The target is a RimJ/RimL family protein N-acetyltransferase from Desulfoluna.

Target sequence: MGINLIKREFFSVSGLFPDGFRTPRLAVYPFAPSDVAGMETGFDSPSVWRFSRGIDSAASAGEWLLSTLEDATQATFTVRIRETDELAGFCVLLPFGKDRVEAGGWLSSQFWRRGLGRELLDALTQHTSDGKGHCPLVADVDPENKAACCLLASAGFVARGGLWTVDPVSGRGAIAT

Starting minibinder sequence: SIPGYIPMRVQLIDENGRLLSTEAYLIPASFKPDDESLKQVLKKLGLTDPSLYNYDARRRGDFVSFVIKRKKQ

Folding the sequences together gives this model.
Amino acid sequence: MGINLIKREFFSVSGLFPDGFRTPRLAVYPFAPSDVAGMETGFDSPSVWRFSRGIDSAASAGEWLLSTLEDATQATFTVRIRETDELAGFCVLLPFGKDRVEAGGWLSSQFWRRGLGRELLDALTQHTSDGKGHCPLVADVDPENKAACCLLASAGFVARGGLWTVDPVSGRGAIAT
Amino acid sequence: SIPGYIPMRVQLIDENGRLLSTEAYLIPASFKPDDESLKQVLKKLGLTDPSLYNYDARRRGDFVSFVIKRKKQ
Repeated sequence: MGINLIKREFFSVSGLFPDGFRTPRLAVYPFAPSDVAGMETGFDSPSVWRFSRGIDSAASAGEWLLSTLEDATQATFTVRIRETDELAGFCVLLPFGKDRVEAGGWLSSQFWRRGLGRELLDALTQHTSDGKGHCPLVADVDPENKAACCLLASAGFVARGGLWTVDPVSGRGAIAT
Repeated sequence: SIPGYIPMRVQLIDENGRLLSTEAYLIPASFKPDDESLKQVLKKLGLTDPSLYNYDARRRGDFVSFVIKRKKQ
């Protein structure tokens, strides 16, 4: 009759990058409520939200981001262009199983195809591997999201069944389970 | 870990996009993310009416990601 659902506590990823980090073109820092300003201008294309589950607009994404501040298991970051301070996007880290970190987020469509997504992923991979020693980074991407799949492949992620992983020590594909 | 069990993350989102809760469970590896499993997950969250919710649940290897969103009125 009922399926046995055994409740568990998440490990927390909120301490991975407590001050954020910088890349050549990006400033990545902990999300604050004021960072939702400008989302409706920079994220007004429906294509930004096409593959997001449960989120379909800049307004609903803003509500979701604000609510993550009350969820101690996640870590949410604002991404801005260093030179202009323009809002470029958001990055979200989540516990994945018992010892992996899932990365997700959104990049404003005006900054797509400029290498910024790759720059962000490479930095996330590096900083995740430098931290607690070998937290594998994963991404759960709809296989129809060809742009995200191509980006992950170019960054050294390897797909198995829709789940993309990278070895944080070598920056290569999936870690054997 | 428990033999024959895999982790599942459940996210409950209201009609406006607000994340109401994030829960972790261990579930049997035979778990199938379908309408019956929605009822059982909602019951664990203290909710009783599956018709008020849409869901998107995916199995990725030995991990299930279950997203539940309350329907707009």

Nothing here is measured: all structures and outcomes are computed predictions.

## Mutant 1

If we made L26E + Q40D, binding would probably improve. On the binder's second strand, Glu26 keeps leucine's backbone hydrogen bond to target Ile6 and still lies against target Arg8, whose positive charge may suit it. In the binder's first helix, Asp40 only grazes target Ile3, which glutamine held more closely. We cannot divide the credit, and both mutations go forward in our best design so far, the incumbent.

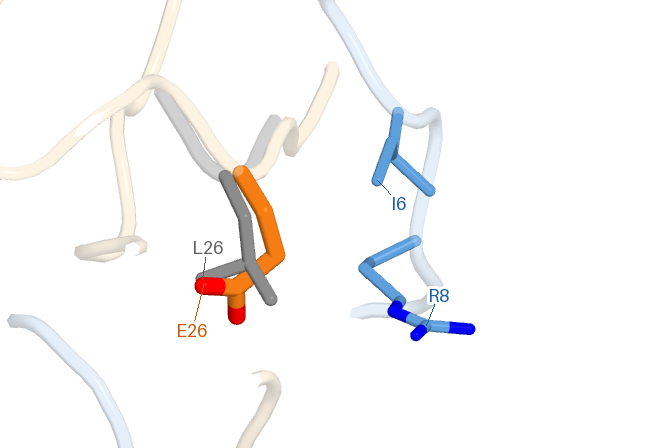
L26E beside target Ile6 and Arg8, with the old side chain gray, the new one orange and target residues blue. Each close-up shows one of several predicted models, with close polar atoms joined by dashes; the text goes by what most predictions agree on, which may be fewer bonds.

## Mutant 2

When introduced into this binder, F63Y + K69E is predicted to impair binding severely. On the incumbent's fourth strand, Phe63 rests against target Phe96 and Gly97, while Lys69 hydrogen-bonds to the backbone of target Gly54. The mutant cannot be placed reliably on the target, so we have no new contacts to interpret. The incumbent stays.

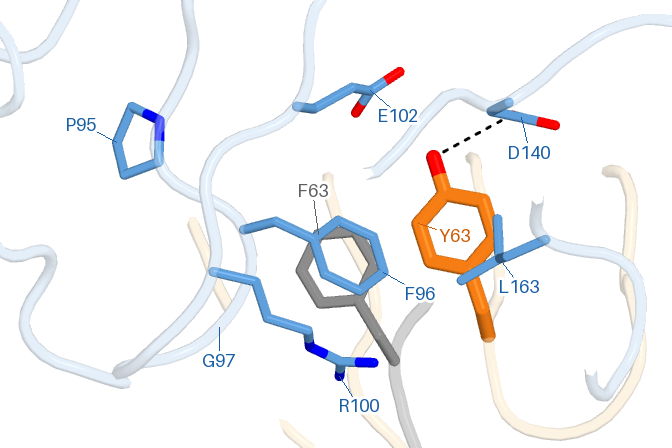
F63Y, with target residues including Phe96, Gly97 and Arg100.

## Mutant 3

If P7S is tested, we expect it to come out ahead of the incumbent. Pro7, on the binder's first strand, sits against target Gly97; serine only brushes that residue and its neighbor Lys98. Elsewhere, binder Asp56 regains its packing against target Arg53. The strand may settle differently without proline, but the local contacts do not explain the gain. We carry Ser7 forward.

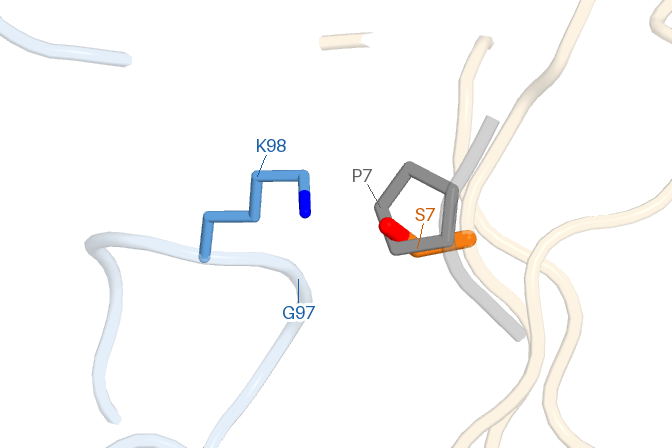
P7S beside target Gly97 and Lys98.

## Mutant 4

As a variant of the incumbent, Y25T + R60S + F63W is a far weaker predicted binder. On the binder's second strand, Tyr25 lies across target Leu5, Ile6 and Lys7; threonine offers just a hydrogen bond to the Ile6 backbone. On its third strand, Ser60 loses arginine's salt bridge to target Asp140. Binder Trp63 keeps target Phe96 but trades Gly97 for Leu163. Lost packing and lost charge pairing are both plausible causes, and we keep none of these mutations.

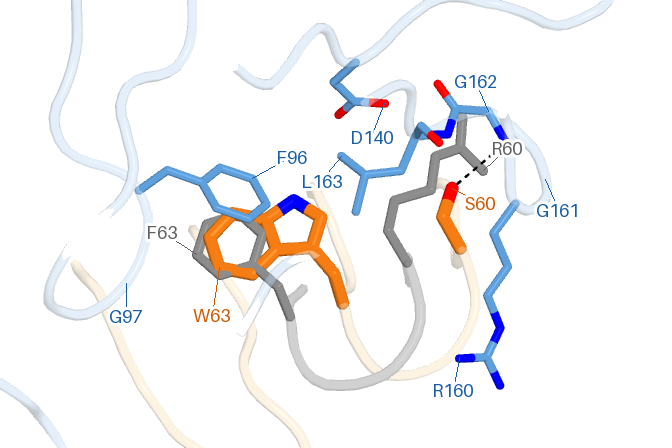
R60S and F63W amid target residues including Phe96, Asp140 and Leu163.

## Mutant 5

Making T22V + A24P + D56S would probably compromise binding badly. On the binder's second strand, Val22 still touches target Phe10 but lacks the hydroxyl for threonine's hydrogen bond to target Asp71. Binder Pro24 retains alanine's contacts and adds target Glu9. On the third strand, binder Ser56 gives up the salt bridge to target Arg53. The missing polar contacts may be responsible, or proline may strain the strand. The incumbent stands.

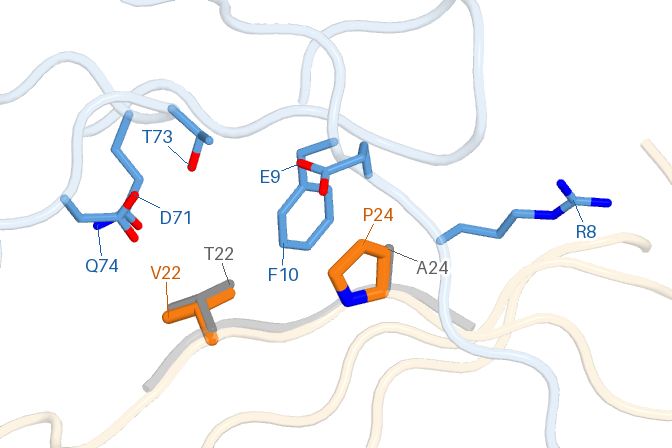
A24P and T22V, with target residues including Arg8, Phe10 and Asp71.

## Mutant 6

Introduced alone, A24G has essentially no effect on predicted binding. The binder loses alanine's packing against target Arg8 and Phe10, but keeps its backbone hydrogen bond to that arginine. This suggests that the methyl group contributes little to the pairing. With no clear gain, the incumbent is unchanged.

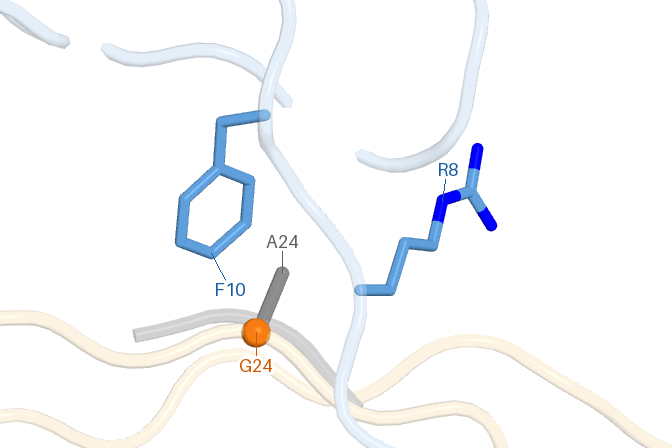
A24G beside target Arg8 and Phe10.

## Mutant 7

In a test, Y25M + P28Y + K69R is expected to fall far behind the incumbent. Binder Met25 reaches only Leu5 of the target stretch that tyrosine covered. Farther along the strand, binder Tyr28 meets target Asn4, where proline met Ile3. Binder Arg69 preserves lysine's contacts and adds a salt bridge to the target's Asp56. Lost packing may outweigh that addition, and we discard the set.

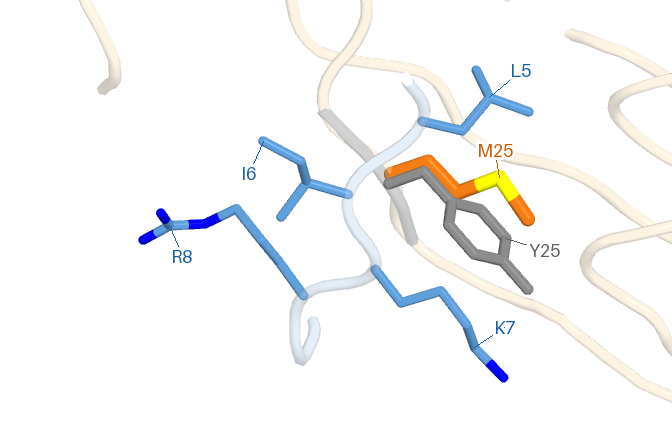
Y25M along target Leu5 through Arg8.

## Mutant 8

Compared with the incumbent, E23H + Y25S is modelled as a much weaker binder. Binder Glu23 forms a salt bridge with target Lys7, whereas histidine finds no lasting partner. Binder Ser25 hardly reaches target Leu5. The second strand thus loses both charge pairing and a broad aromatic surface, and either loss could matter. Neither mutation is kept.

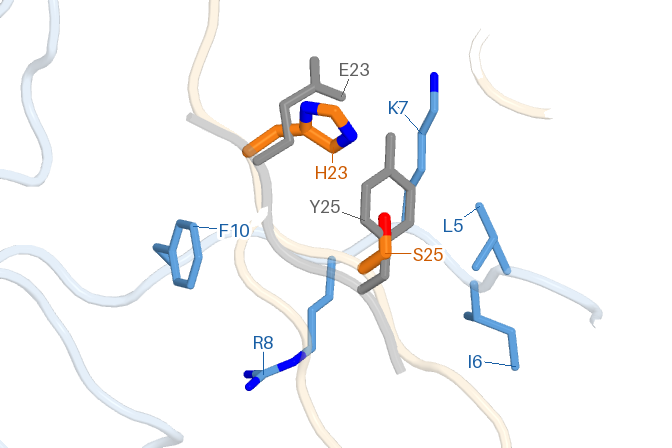
Y25S and E23H, with target residues including Leu5, Ile6 and Lys7.

## Mutant 9

If we made D56L + F63Y, binding would probably suffer greatly. Binder Leu56 still leans on target Arg53 but cannot pair with its charge, and binder Ser65 loses its backbone hydrogen bond to the same arginine. Binder Tyr63 keeps phenylalanine's contacts. That points toward the Arg53 site, although the added hydroxyl may also carry a cost. We retain the incumbent.

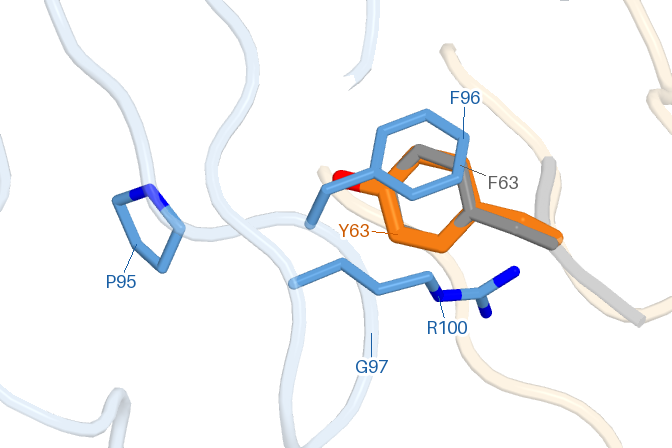
F63Y beside target Pro95, Phe96, Gly97 and Arg100.

## Mutant 10

When introduced into this binder, D62I impairs predicted binding. Asp62, in a binder loop, forms a salt bridge with target Arg100; isoleucine makes no persistent contact. Nearby, binder Arg60 also slips away from target Phe96. Because this mutation comes alone, we can more safely infer that the negative charge is useful. Asp62 stays.

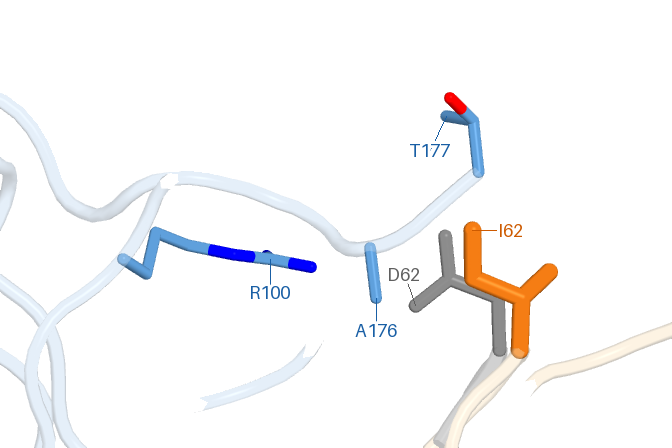
D62I with target Arg100, Ala176 and Thr177.

## Mutant 11

If A24G + F31I + F66W is tested, it is predicted to beat the incumbent. Binder Gly24 again keeps its backbone bond to target Arg8. In a binder loop, Ile31 takes over phenylalanine's contact with target Ile3. On the fourth strand, binder Trp66 just skims target Arg53, where phenylalanine had no stable contact. Since A24G alone was neutral, the gain probably involves the other mutations, though the contacts do not show how. All three go forward.

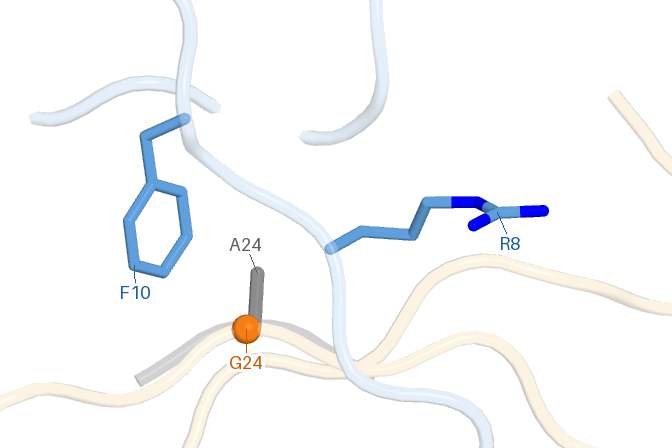
A24G with target Arg8 and Phe10.

## Mutant 12

As a variant of the new incumbent, L19Y is a weaker predicted binder. Leu19, in a binder loop, nestles against target Trp64 and Asp71. Tyrosine adds packing against target Ser67 and Thr68 and hydrogen-bonds to Asp71. Meanwhile, binder Thr22 loses its own bond to Asp71 and its contact with target Thr73. The larger ring seems to win its contacts at a neighbor's expense, so we keep leucine.

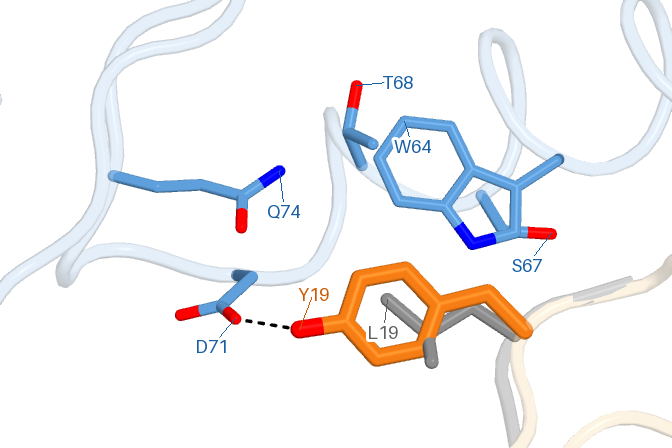
L19Y amid target residues including Trp64, Ser67 and Asp71.

## Mutant 13

Making K44M + W66D would probably weaken binding sharply. In the binder's first helix, Met44 still touches target Leu5 but cannot donate lysine's hydrogen bond to its backbone. Binder Tyr25 also loses contact with that leucine. Binder Asp66 is as marginal to the interface as tryptophan was, so any harm there might come through the binder's own fold. Both mutations are dropped.

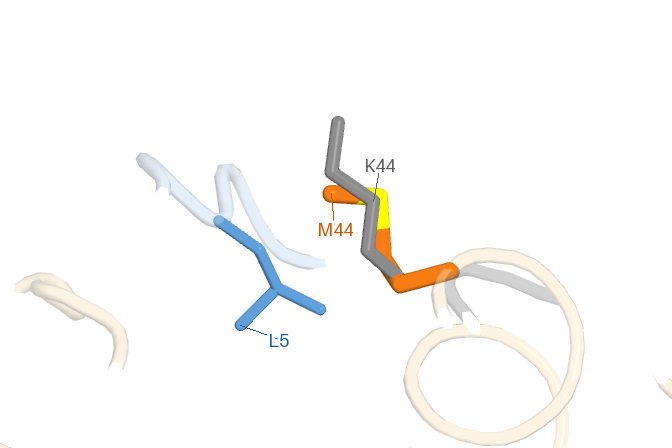
K44M beside target Leu5.

## Mutant 14

Once introduced, V67W is predicted to impair binding heavily. Val67, on the binder's fourth strand, sits against target Arg53. Tryptophan keeps that contact, bonds to the arginine's backbone and reaches target Gly54. Yet backbone hydrogen bonds vanish between binder Ser65 and target Arg53, and between binder Gly17 and target Trp64. The extra bulk may push the partners out of alignment. Valine stays.

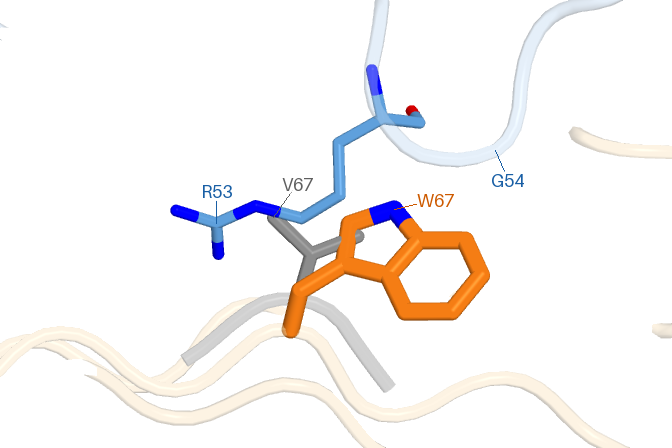
V67W beside target Arg53 and Gly54.

## Mutant 15

If tested, Y25W + R58Y is expected to trail the incumbent by a wide margin. Binder Trp25 leaves tyrosine's patch and scarcely meets target Arg8. On the third strand, binder Tyr58 replaces arginine's salt bridge to target Asp140 with a hydrogen bond. Binder Arg9 now pairs with Asp140 and loses target Phe10, Leu94 and Pro95. This looks like a broader rearrangement that we cannot pin on either mutation, and neither is kept.

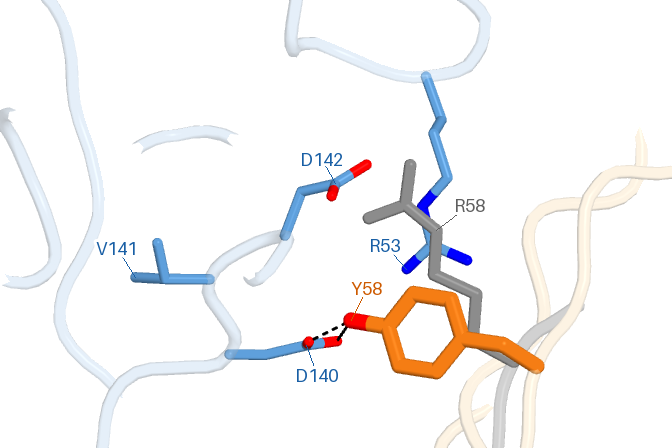
R58Y near target Arg53, Asp140 and Asp142, with the old binder laid onto the new pose.

## Mutant 16

Relative to the incumbent, T22L + R60Q is computed to be a far weaker binder. Binder Thr22 hydrogen-bonds to target Asp71 and Gln74, while binder Arg60 pairs with target Asp140. Leucine lacks the hydroxyl and glutamine lacks the charge, but no trustworthy arrangement of the complex emerges, so that explanation remains a guess. The incumbent holds.

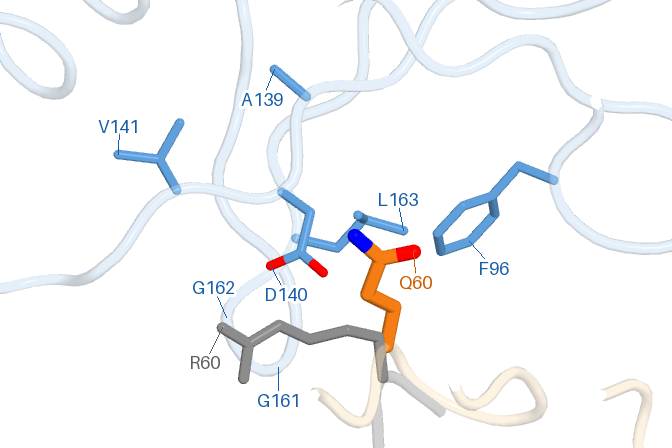
R60Q near target Asp140, Gly162 and Leu163, with the mutant laid onto the earlier design's pose.

## Mutant 17

If we made R18I + Y25Q, binding would probably be severely compromised. Arg18, in a binder loop, forms a salt bridge with target Glu63, and binder Tyr25 covers target Leu5 through Lys7. The mutations remove that charge and that ring, but the mutant's placement is too uncertain to show what follows. We keep neither.

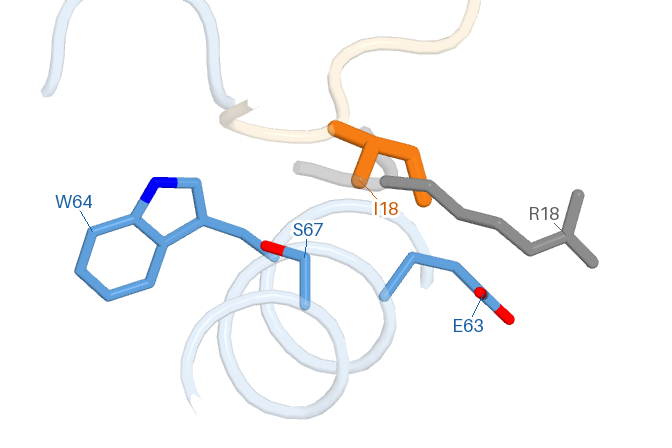
R18I beside target Glu63, Trp64 and Ser67.

## The resulting design

The best design is mutant 11, which carries P7S + A24G + L26E + F31I + Q40D + F66W and is predicted to bind far better than the start.

Final sequence: SIPGYISMRVQLIDENGRLLSTEGYEIPASIKPDDESLKDVLKKLGLTDPSLYNYDARRRGDFVSWVIKRKKQ

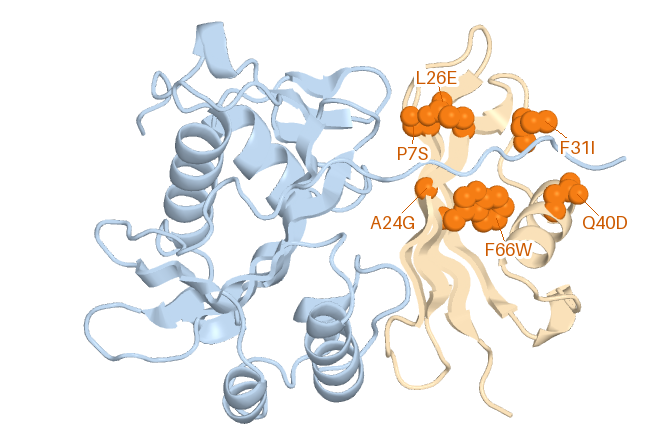
The final complex, with the target pale blue, the binder pale orange and side chains that differ from the start as orange spheres.

So what does this target want? The predictions favor a binder strand whose backbone, at positions 24 and 26, pairs with target Arg8 and Ile6. Alanine or glycine serves at 24, and glutamate fits at 26. Alongside, they favor binder Tyr25 across target Leu5 through Lys7. Every replacement of that tyrosine fares much worse, though always in company with other mutations.

They also favor matched charges: binder Arg58 and Arg60 at target Asp140, binder Glu23 at target Lys7, binder Arg18 at target Glu63, and binder Asp62 at target Arg100. Only the last is tested alone. Combined mutations likewise suggest keeping the binder's Asp56 beside target Arg53, its Phe63 against target Phe96, and the hydrogen-bonding side chains of its Thr22 and Lys44.

Finally, the predictions favor modest aliphatic side chains at binder positions 19 and 67. They argue against stripping away polar partners, and against large rings at those two positions, where new contacts come with the loss of existing hydrogen bonds.